# Designing a nanobody against SecB

The target is the preprotein translocase subunit SecB from Eubacteriales.

Target sequence: MIDLEKTMVREIKYVNKLGDNATINLESSIKYDSNYNKKEQQSLGKVFLKVGDEDGKKDFYLSIEFHGVFHVDEDLEADVVSNETYKLLYPHLQAYVSSVTALSGIPPLRLPSFQ

Starting nanobody, numbered sequentially along the chain: QVQLQESGGGLVMTGGSLRLSCAVSGRTSKLMMMAWFRQAPGKEREFVSGMAVGEGTLYSADSVKDRFTISRDKTKNTVYLQMNSLKPEDTAVYYCAADRELHFLSYNRPEAYDYWGQGTQVTVSS

Predicted complex (target, then binder):
Amino acid sequence: MIDLEKTMVREIKYVNKLGDNATINLESSIKYDSNYNKKEQQSLGKVFLKVGDEDGKKDFYLSIEFHGVFHVDEDLEADVVSNETYKLLYPHLQAYVSSVTALSGIPPLRLPSFQ
Amino acid sequence: QVQLQESGGGLVMTGGSLRLSCAVSGRTSKLMMMAWFRQAPGKEREFVSGMAVGEGTLYSADSVKDRFTISRDKTKNTVYLQMNSLKPEDTAVYYCAADRELHFLSYNRPEAYDYWGQGTQVTVSS
Repeated sequence: MIDLEKTMVREIKYVNKLGDNATINLESSIKYDSNYNKKEQQSLGKVFLKVGDEDGKKDFYLSIEFHGVFHVDEDLEADVVSNETYKLLYPHLQAYVSSVTALSGIPPLRLPSFQ
Repeated sequence: QVQLQESGGGLVMTGGSLRLSCAVSGRTSKLMMMAWFRQAPGKEREFVSGMAVGEGTLYSADSVKDRFTISRDKTKNTVYLQMNSLKPEDTAVYYCAADRELHFLSYNRPEAYDYWGQGTQVTVSS
């Protein structure tokens, strides 16, 4: 049993300087790190989202560091915990990204859905 | 370290089919993105098809959308590209690519991918 106990947005950077009729191609990435402590029955999941180009000071940039704290009630392999915690945390990230982008006057960014 | 090795290329007649394989070895548990690219003589490397490994989302270039299918066999750590209804313009070196990050907007950019195979030649003749 793996339960999501808490979520936290640790950092967000957002810049939207796009003009009304701008056409852009965006780079994007999602990275996931999982730190599983079997002894404490805990795992810390860290999702890093990047859209746009932070270093170039482009007209659009979104960066989010999003954490989840999990209780792991079983003796599981680290890879299993990593995969399962990512699946559990992902819908929360989807909701957050959709809300931030929709309220910013642009079409919502659609993250891929698990099938 | 991740290593990619393509196979299955060759000569095929127009209208024929071919299945490419990409064997993935090394530290594969952290891969989030897989893709196929191709490069014809005198042209830039272009995106063919891709997959978000965990999510299962598939991406395809419009030019191959109804003819080529990417798939994965998790038990063999192998990614496939099924190519049907082949045309002479599909002649190219086909490359397998992978990355540790998911690229949901920039999946079609070669620079998004850190790991590359050496390529396999596909030649479609009349």

All structures and binding outcomes here are computed predictions, not measurements.

1. Where does S29L/F104W stand relative to its parent, the starting design? Far behind in predicted binding. In the parent, binder Phe104 in CDR3 rests against target Ser28, Ile30, Leu49, Leu111 and Pro112, while binder Ser29 only grazes target Asp79. The variant cannot be placed reliably on SecB. Tryptophan may be too bulky for this largely hydrophobic patch, though either change could be responsible.

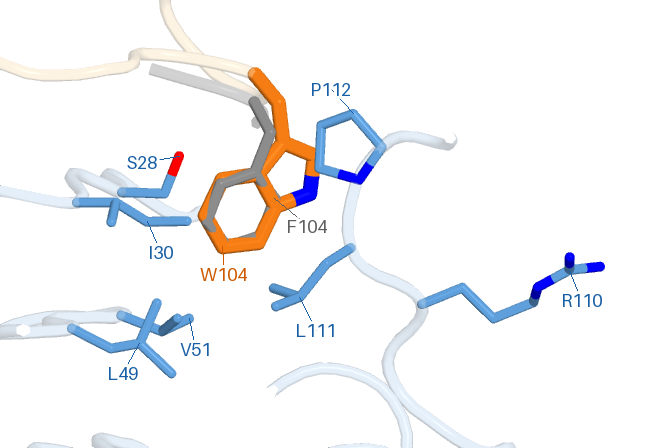
F104W near target Ile30, Leu49, Leu111 and Pro112, with the old side chain gray, the new one orange and target residues blue. Throughout, dashed lines are the polar contacts of just the one model drawn; some don't hold up in repeat predictions, and the text doesn't count them.

2. Would you expect E55D/L102Y to help the binder engage SecB? No, it is predicted to hinder engagement severely. Binder Glu55 in CDR2 hydrogen-bonds to target Tyr86 and lies among aromatic rings, while binder Leu102 pairs its backbone with target Ile30. No dependable complex emerges for the variant. The shorter aspartate may lose reach, or the tyrosine hydroxyl may fit poorly.

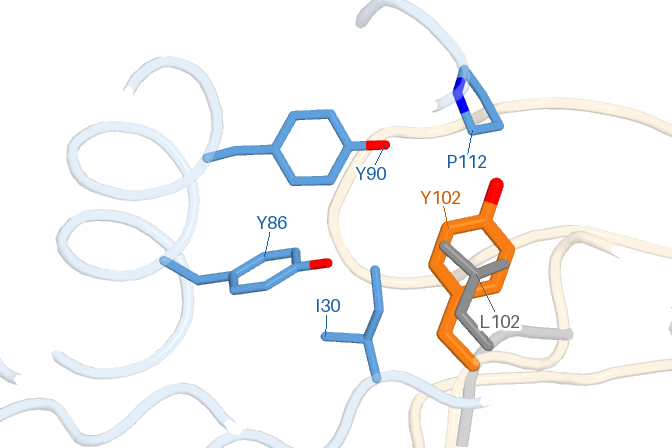
L102Y beside target Ile30, Tyr86, Tyr90 and Pro112.

3. If the parent acquires S106Y, which way does binding move? Sharply downward, the prediction says. Binder Ser106 sits against target Glu27 and hydrogen-bonds to the backbone of target Ser28. With tyrosine, the binding mode becomes uncertain. A large ring probably cannot put its hydroxyl where serine does, close against the target strand.

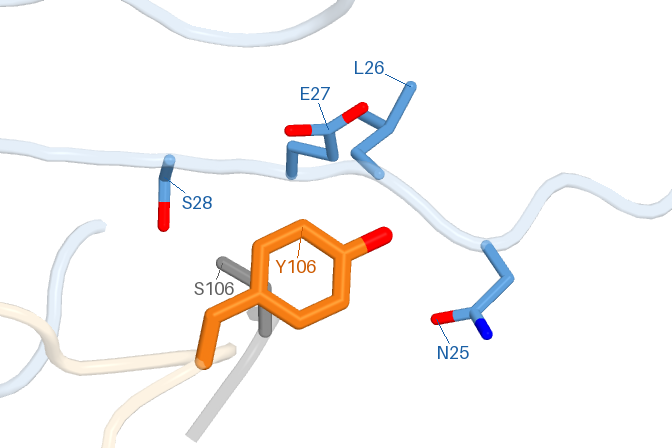
S106Y alongside target Asn25, Leu26, Glu27 and Ser28.

4. Does G56Y/F104I/S106G compromise binding relative to the parent? Yes, modelled binding suffers greatly. The binder gives up the Phe104 ring beside target Ile30 and the Ser106 hydroxyl, and adds bulk where its Gly56 skims target Gln115. Without a trustworthy model of the new complex, any of these could explain the drop.

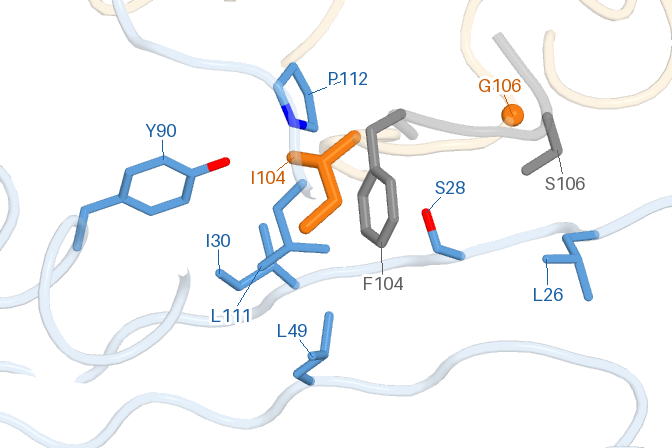
F104I and S106G with target Leu26, Ser28, Ile30 and Pro112.

5. Where does E55L stand against the parent? Ahead in predicted binding, so it becomes the parent. Binder Leu55 loses glutamate's hydrogen bond to target Tyr86 but keeps the packing against target Tyr86, Tyr90 and Phe114 and the backbone bond to target Gln115. It also reaches target Pro112, and binder Arg109 gains a hydrogen bond to target Asn25. This aromatic patch likely prefers a nonpolar side chain to a charge that must shed water.

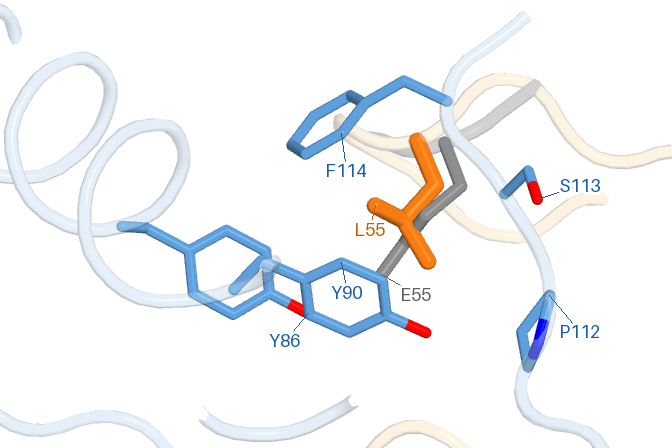
E55L among target Tyr86, Tyr90, Pro112 and Phe114.

6. Should L55I help the binder engage its target? No, it is expected to hinder engagement, and leucine stays. Isoleucine touches the same target residues, so the local contacts do not explain the loss. Elsewhere, binder Met32 gains contact with target Ile30, but binder Lys74 approaches target Lys87, a possible source of repulsion.

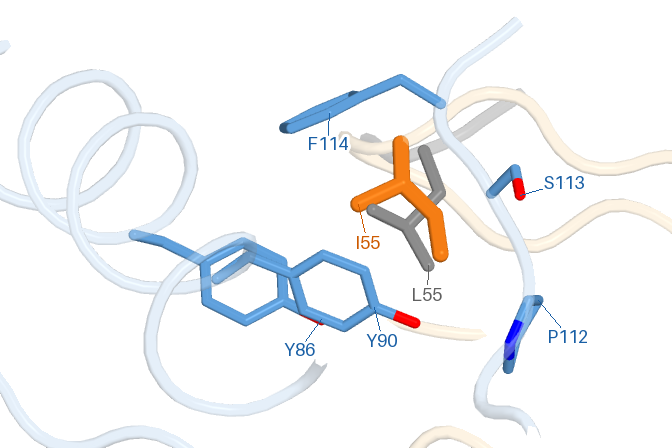
L55I among target Tyr86, Tyr90, Pro112 and Phe114.

7. Suppose the parent takes on L55P/L102G: where does binding go? Steeply down, by the computed result. Binder Leu55 and Leu102 each combine packing with a backbone hydrogen bond, to target Gln115 and Ile30 respectively. The variant has no convincing placement. Proline lacks a backbone NH and glycine has no side chain to pack, so both sites may suffer.

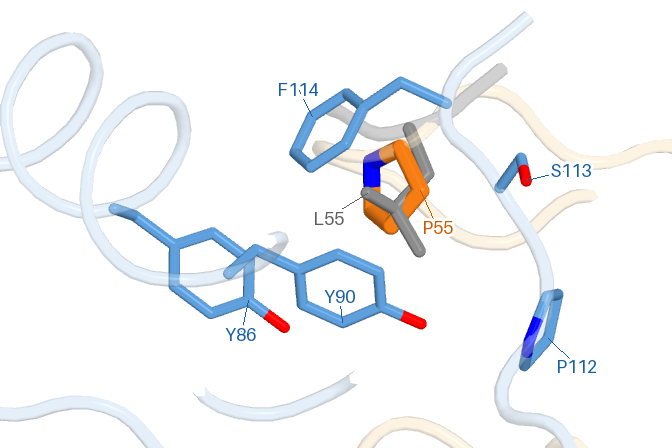
L55P facing target Tyr86, Tyr90 and Phe114.

8. Does H103Q compromise binding? Yes, predicted binding weakens, and histidine is kept. Binder His103 hydrogen-bonds to the backbone of target Ser28, whereas glutamine only brushes target Ser28 and Ser29. Binder Ser106 also loses its bond to that backbone. A new salt bridge from binder Lys30 to target Asp33 apparently does not compensate.

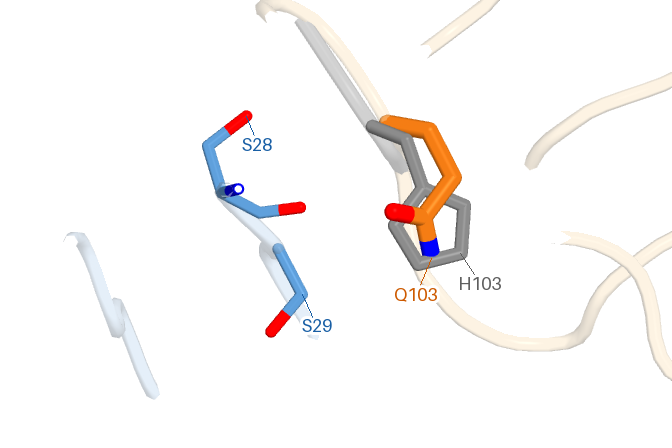
H103Q next to target Ser28 and Ser29.

9. How does E101D/F104Y compare with the parent? It is predicted to fall far behind. Binder Glu101 hydrogen-bonds to target Ser29 and lies along target Lys31, while binder Phe104 fills the hydrophobic patch. The new contacts cannot be assigned with confidence. Aspartate may be too short, or tyrosine may bury a hydroxyl without a partner.

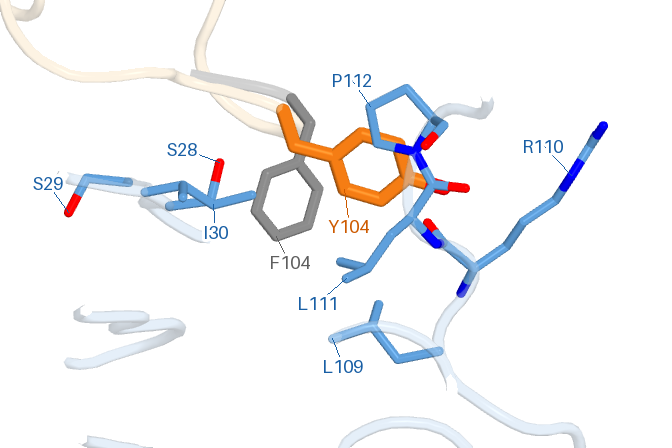
F104Y, laid onto the parent's pose, near target Ser28, Ile30, Leu111 and Pro112.

10. Would you expect K30N/L102F to help engagement? Yes, it is predicted to help, and both changes carry forward. Binder Phe102 keeps leucine's backbone bond and packing with target Ile30 and extends to target Pro112, which binder Leu55 and Thr57 release. Binder Asn30 lightly touches the target around Asp33, where lysine had no lasting contact. The larger ring may cover the nonpolar surface better, but neither change is tested alone.

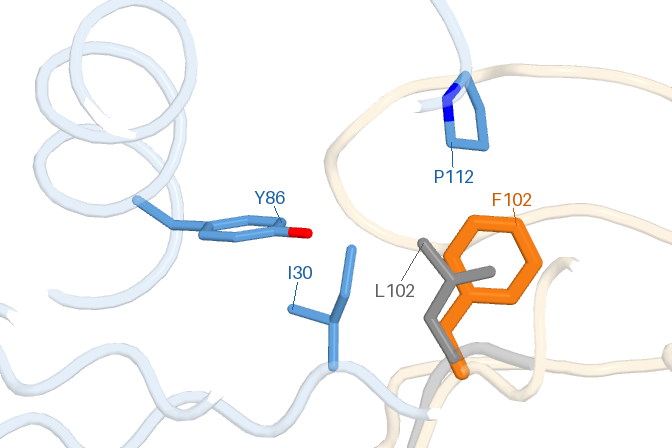
L102F with target Ile30, Tyr86 and Pro112.

11. If the parent acquires L55R/E101Q, which way does binding move? Far downward in the prediction. Arginine brings a charge to where binder Leu55 meets target Tyr86, Tyr90 and Phe114, and glutamine removes the binder's negative charge beside target Lys31. Either could be costly, and the modelled complex is too uncertain to tell.

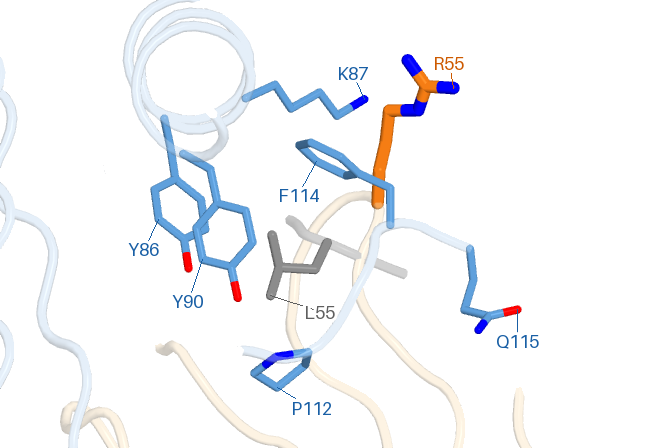
L55R, laid onto the parent's pose, near target Tyr86, Lys87, Tyr90 and Phe114.

12. Does G56T/H103T/F104T compromise binding? Yes, the predicted loss is large. In the parent, binder His103 and Phe104 both hydrogen-bond to target Ser28, and binder Gly56 makes only glancing contact. The variant finds no well-defined position. Threonine is probably too small to replace either ring, though the three effects cannot be separated.

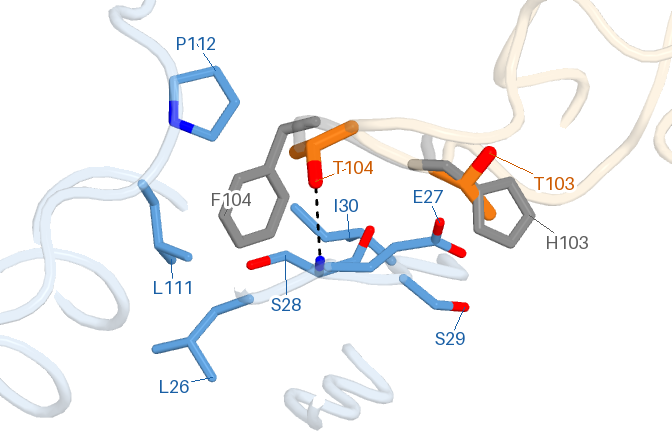
H103T and F104T along target Ser28, Ser29, Ile30 and Pro112.

13. Where does G54N/G56S/L105W stand relative to the parent? Far behind, as modelled. The binder's two glycines hardly touch SecB, while its Leu105 lies against target Leu26 and Ser28. All three positions grow, and no reliable complex results. Crowding or a loss of CDR2 flexibility could be the cause.

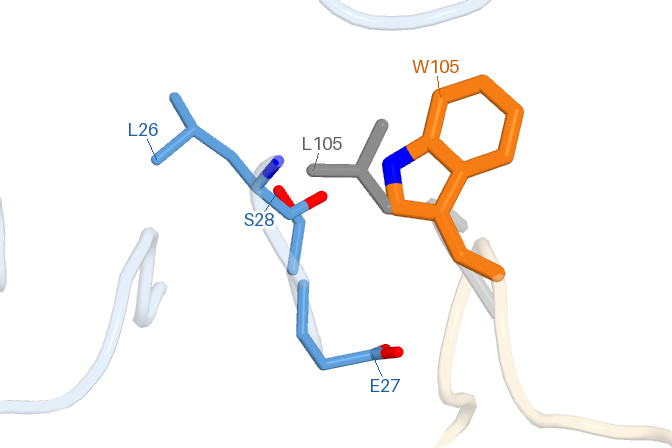
L105W beside target Leu26, Glu27 and Ser28.

14. Should T57R help the binder engage SecB? No, predicted engagement seems unaffected, and the parent stays. Binder Thr57 hydrogen-bonds to the backbone of target Ser113 and contacts target Gln115, whereas arginine just skims target Pro112 and Ser113. CDR3 also trades contacts, with binder Phe104 gaining a backbone pairing with target Ser28 as binder His103 loses its bond there. Gains and losses may cancel.

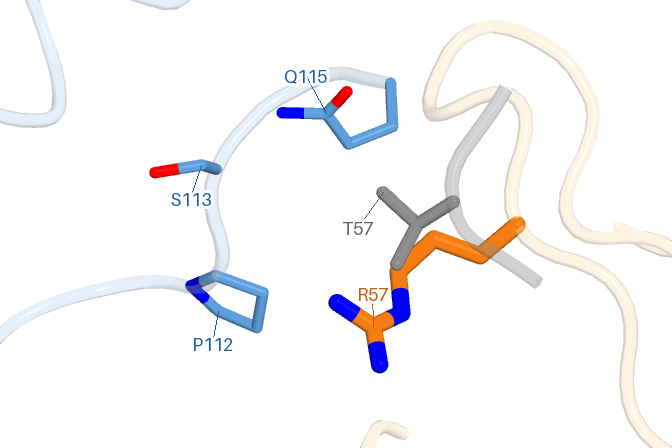
T57R near target Pro112, Ser113 and Gln115.

15. Suppose the parent takes on A52Q/G54A/L105T: where does binding go? Upward in the prediction, making this the new parent. Binder Ala54 settles against Asn83 and Tyr86 on the target helix, which glycine only grazed. Binder Thr105 exchanges leucine's packing for a hydrogen bond to target Glu27, while binder position 52 has no steady contact before or after. The added methyl and hydroxyl may together outweigh lost hydrogen bonds to target Ser113 and Gln115.

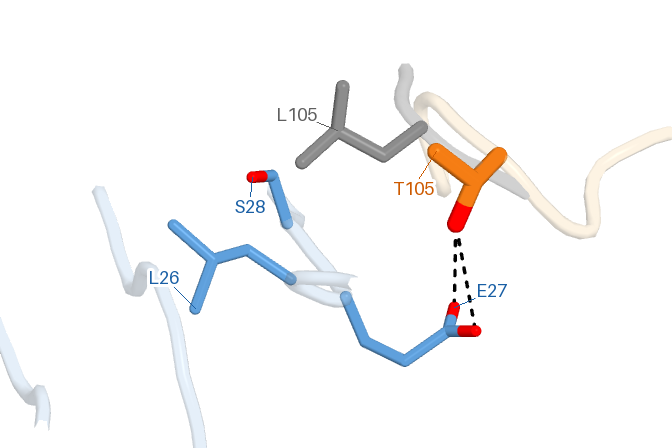
L105T beside target Leu26, Glu27 and Ser28.

16. Does E101Q/F102N/F104Y compromise binding? Yes, heavily, according to the prediction. In the parent, these three binder residues follow the target strand from Ser28 to Lys31, with both rings against target Ile30. The variant has no credible docked arrangement. Making both ring positions more polar may spoil that packing, and the lost charge may also matter.

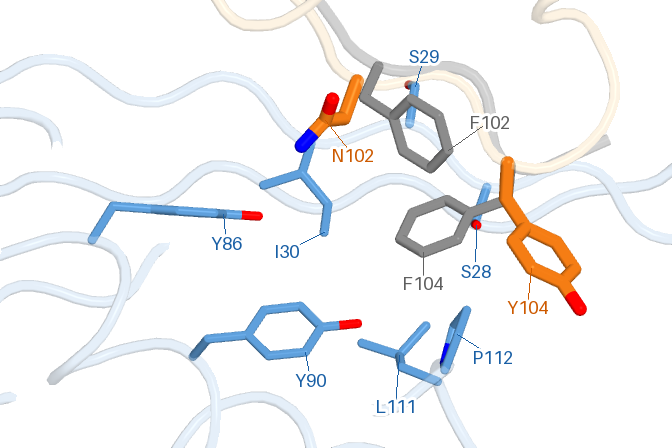
F102N and F104Y with target Ser28, Ile30, Tyr86 and Pro112.

17. How does L31Y compare with the parent? It is behind in predicted binding and is dropped. Neither side chain at binder position 31 makes lasting contact with SecB. However, binder Met32 loses its packing with target Ile30, as does binder Glu101 with target Ser29, which suggests an indirect effect on loop shape.

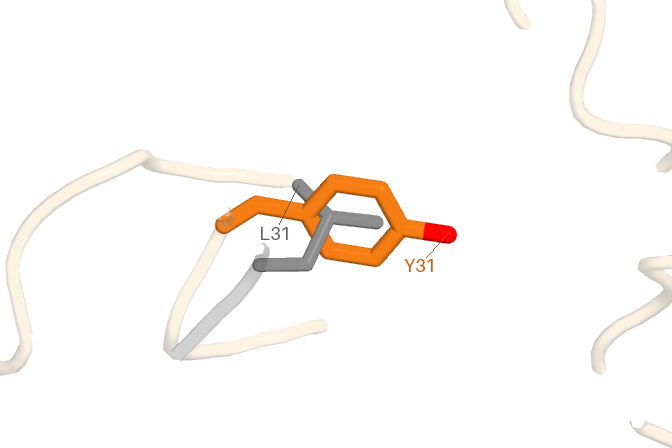
L31Y, with no target residue close enough to be drawn.

18. Would you expect L55W/R100E to help engagement? Yes, it is predicted to help, and both changes are kept. Binder Trp55 meets the same target residues as leucine, Tyr86, Lys87, Tyr90 and Phe114, with a broader surface. Binder Glu100 forms a salt bridge with target Lys31, where arginine offered a like charge and little contact. Binder Ser29 also gains backbone hydrogen bonds to target Asp79 and Ser82. Either change, or both, could account for the gain.

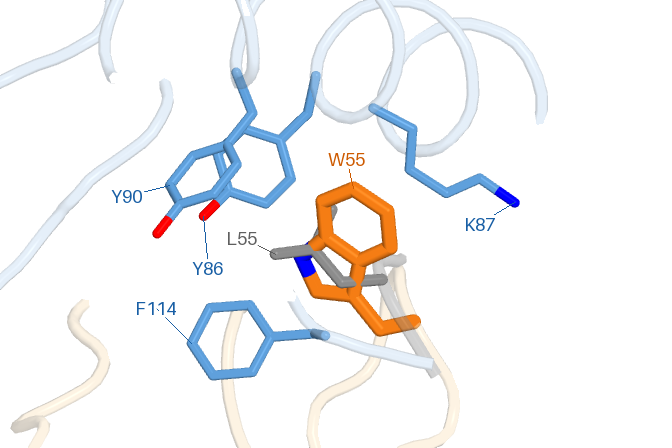
L55W against target Tyr86, Lys87, Tyr90 and Phe114.

The best design overall carries K30N/A52Q/G54A/E55W/R100E/L102F/L105T. It is predicted to bind far better than the start, with a confidently modelled interface.

Final sequence: QVQLQESGGGLVMTGGSLRLSCAVSGRTSNLMMMAWFRQAPGKEREFVSGMQVAWGTLYSADSVKDRFTISRDKTKNTVYLQMNSLKPEDTAVYYCAADEEFHFTSYNRPEAYDYWGQGTQVTVSS

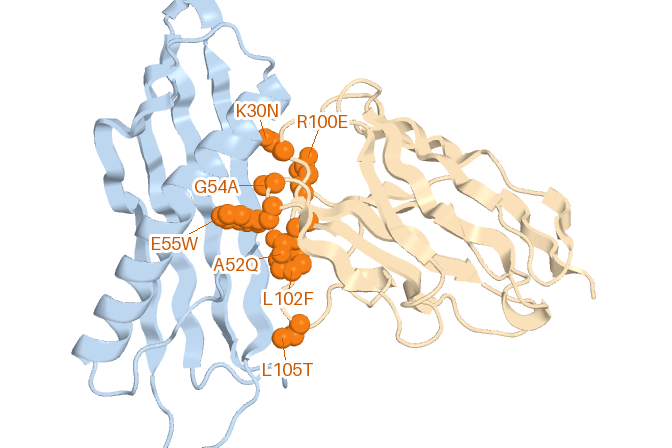
The final complex, with the target pale blue, the binder pale orange and side chains that differ from the start as orange spheres.

The predictions favor a CDR3 that pairs its backbone with the target strand at Ser28 and Ile30. Phenylalanines at binder positions 102 and 104 supply that pairing and cover target Ile30 and Phe114. Around them, the favored binder residues are polar: Glu100 for target Lys31, Glu101 and His103 for target Ser29, Thr105 for target Glu27, and a small serine at 106.

Against the target helix, the predictions favor a small alanine at binder position 54 and a hydrophobic leucine or tryptophan at 55, facing target Tyr86 and Tyr90. Binder Met32 adds packing, and binder Thr28, Ser29 and Asn30 add hydrogen bonds to target Asp79, Ser82 and Asp33. Among the gains, only E55L is isolated; the others come in combinations.

On the binder, the predictions argue against tyrosine at 31 or 106, glutamine at 103 and isoleucine in place of Leu55. Every design that replaces Phe104 or Glu101, or puts aspartate, arginine or proline at 55, also fares far worse, although always alongside other changes.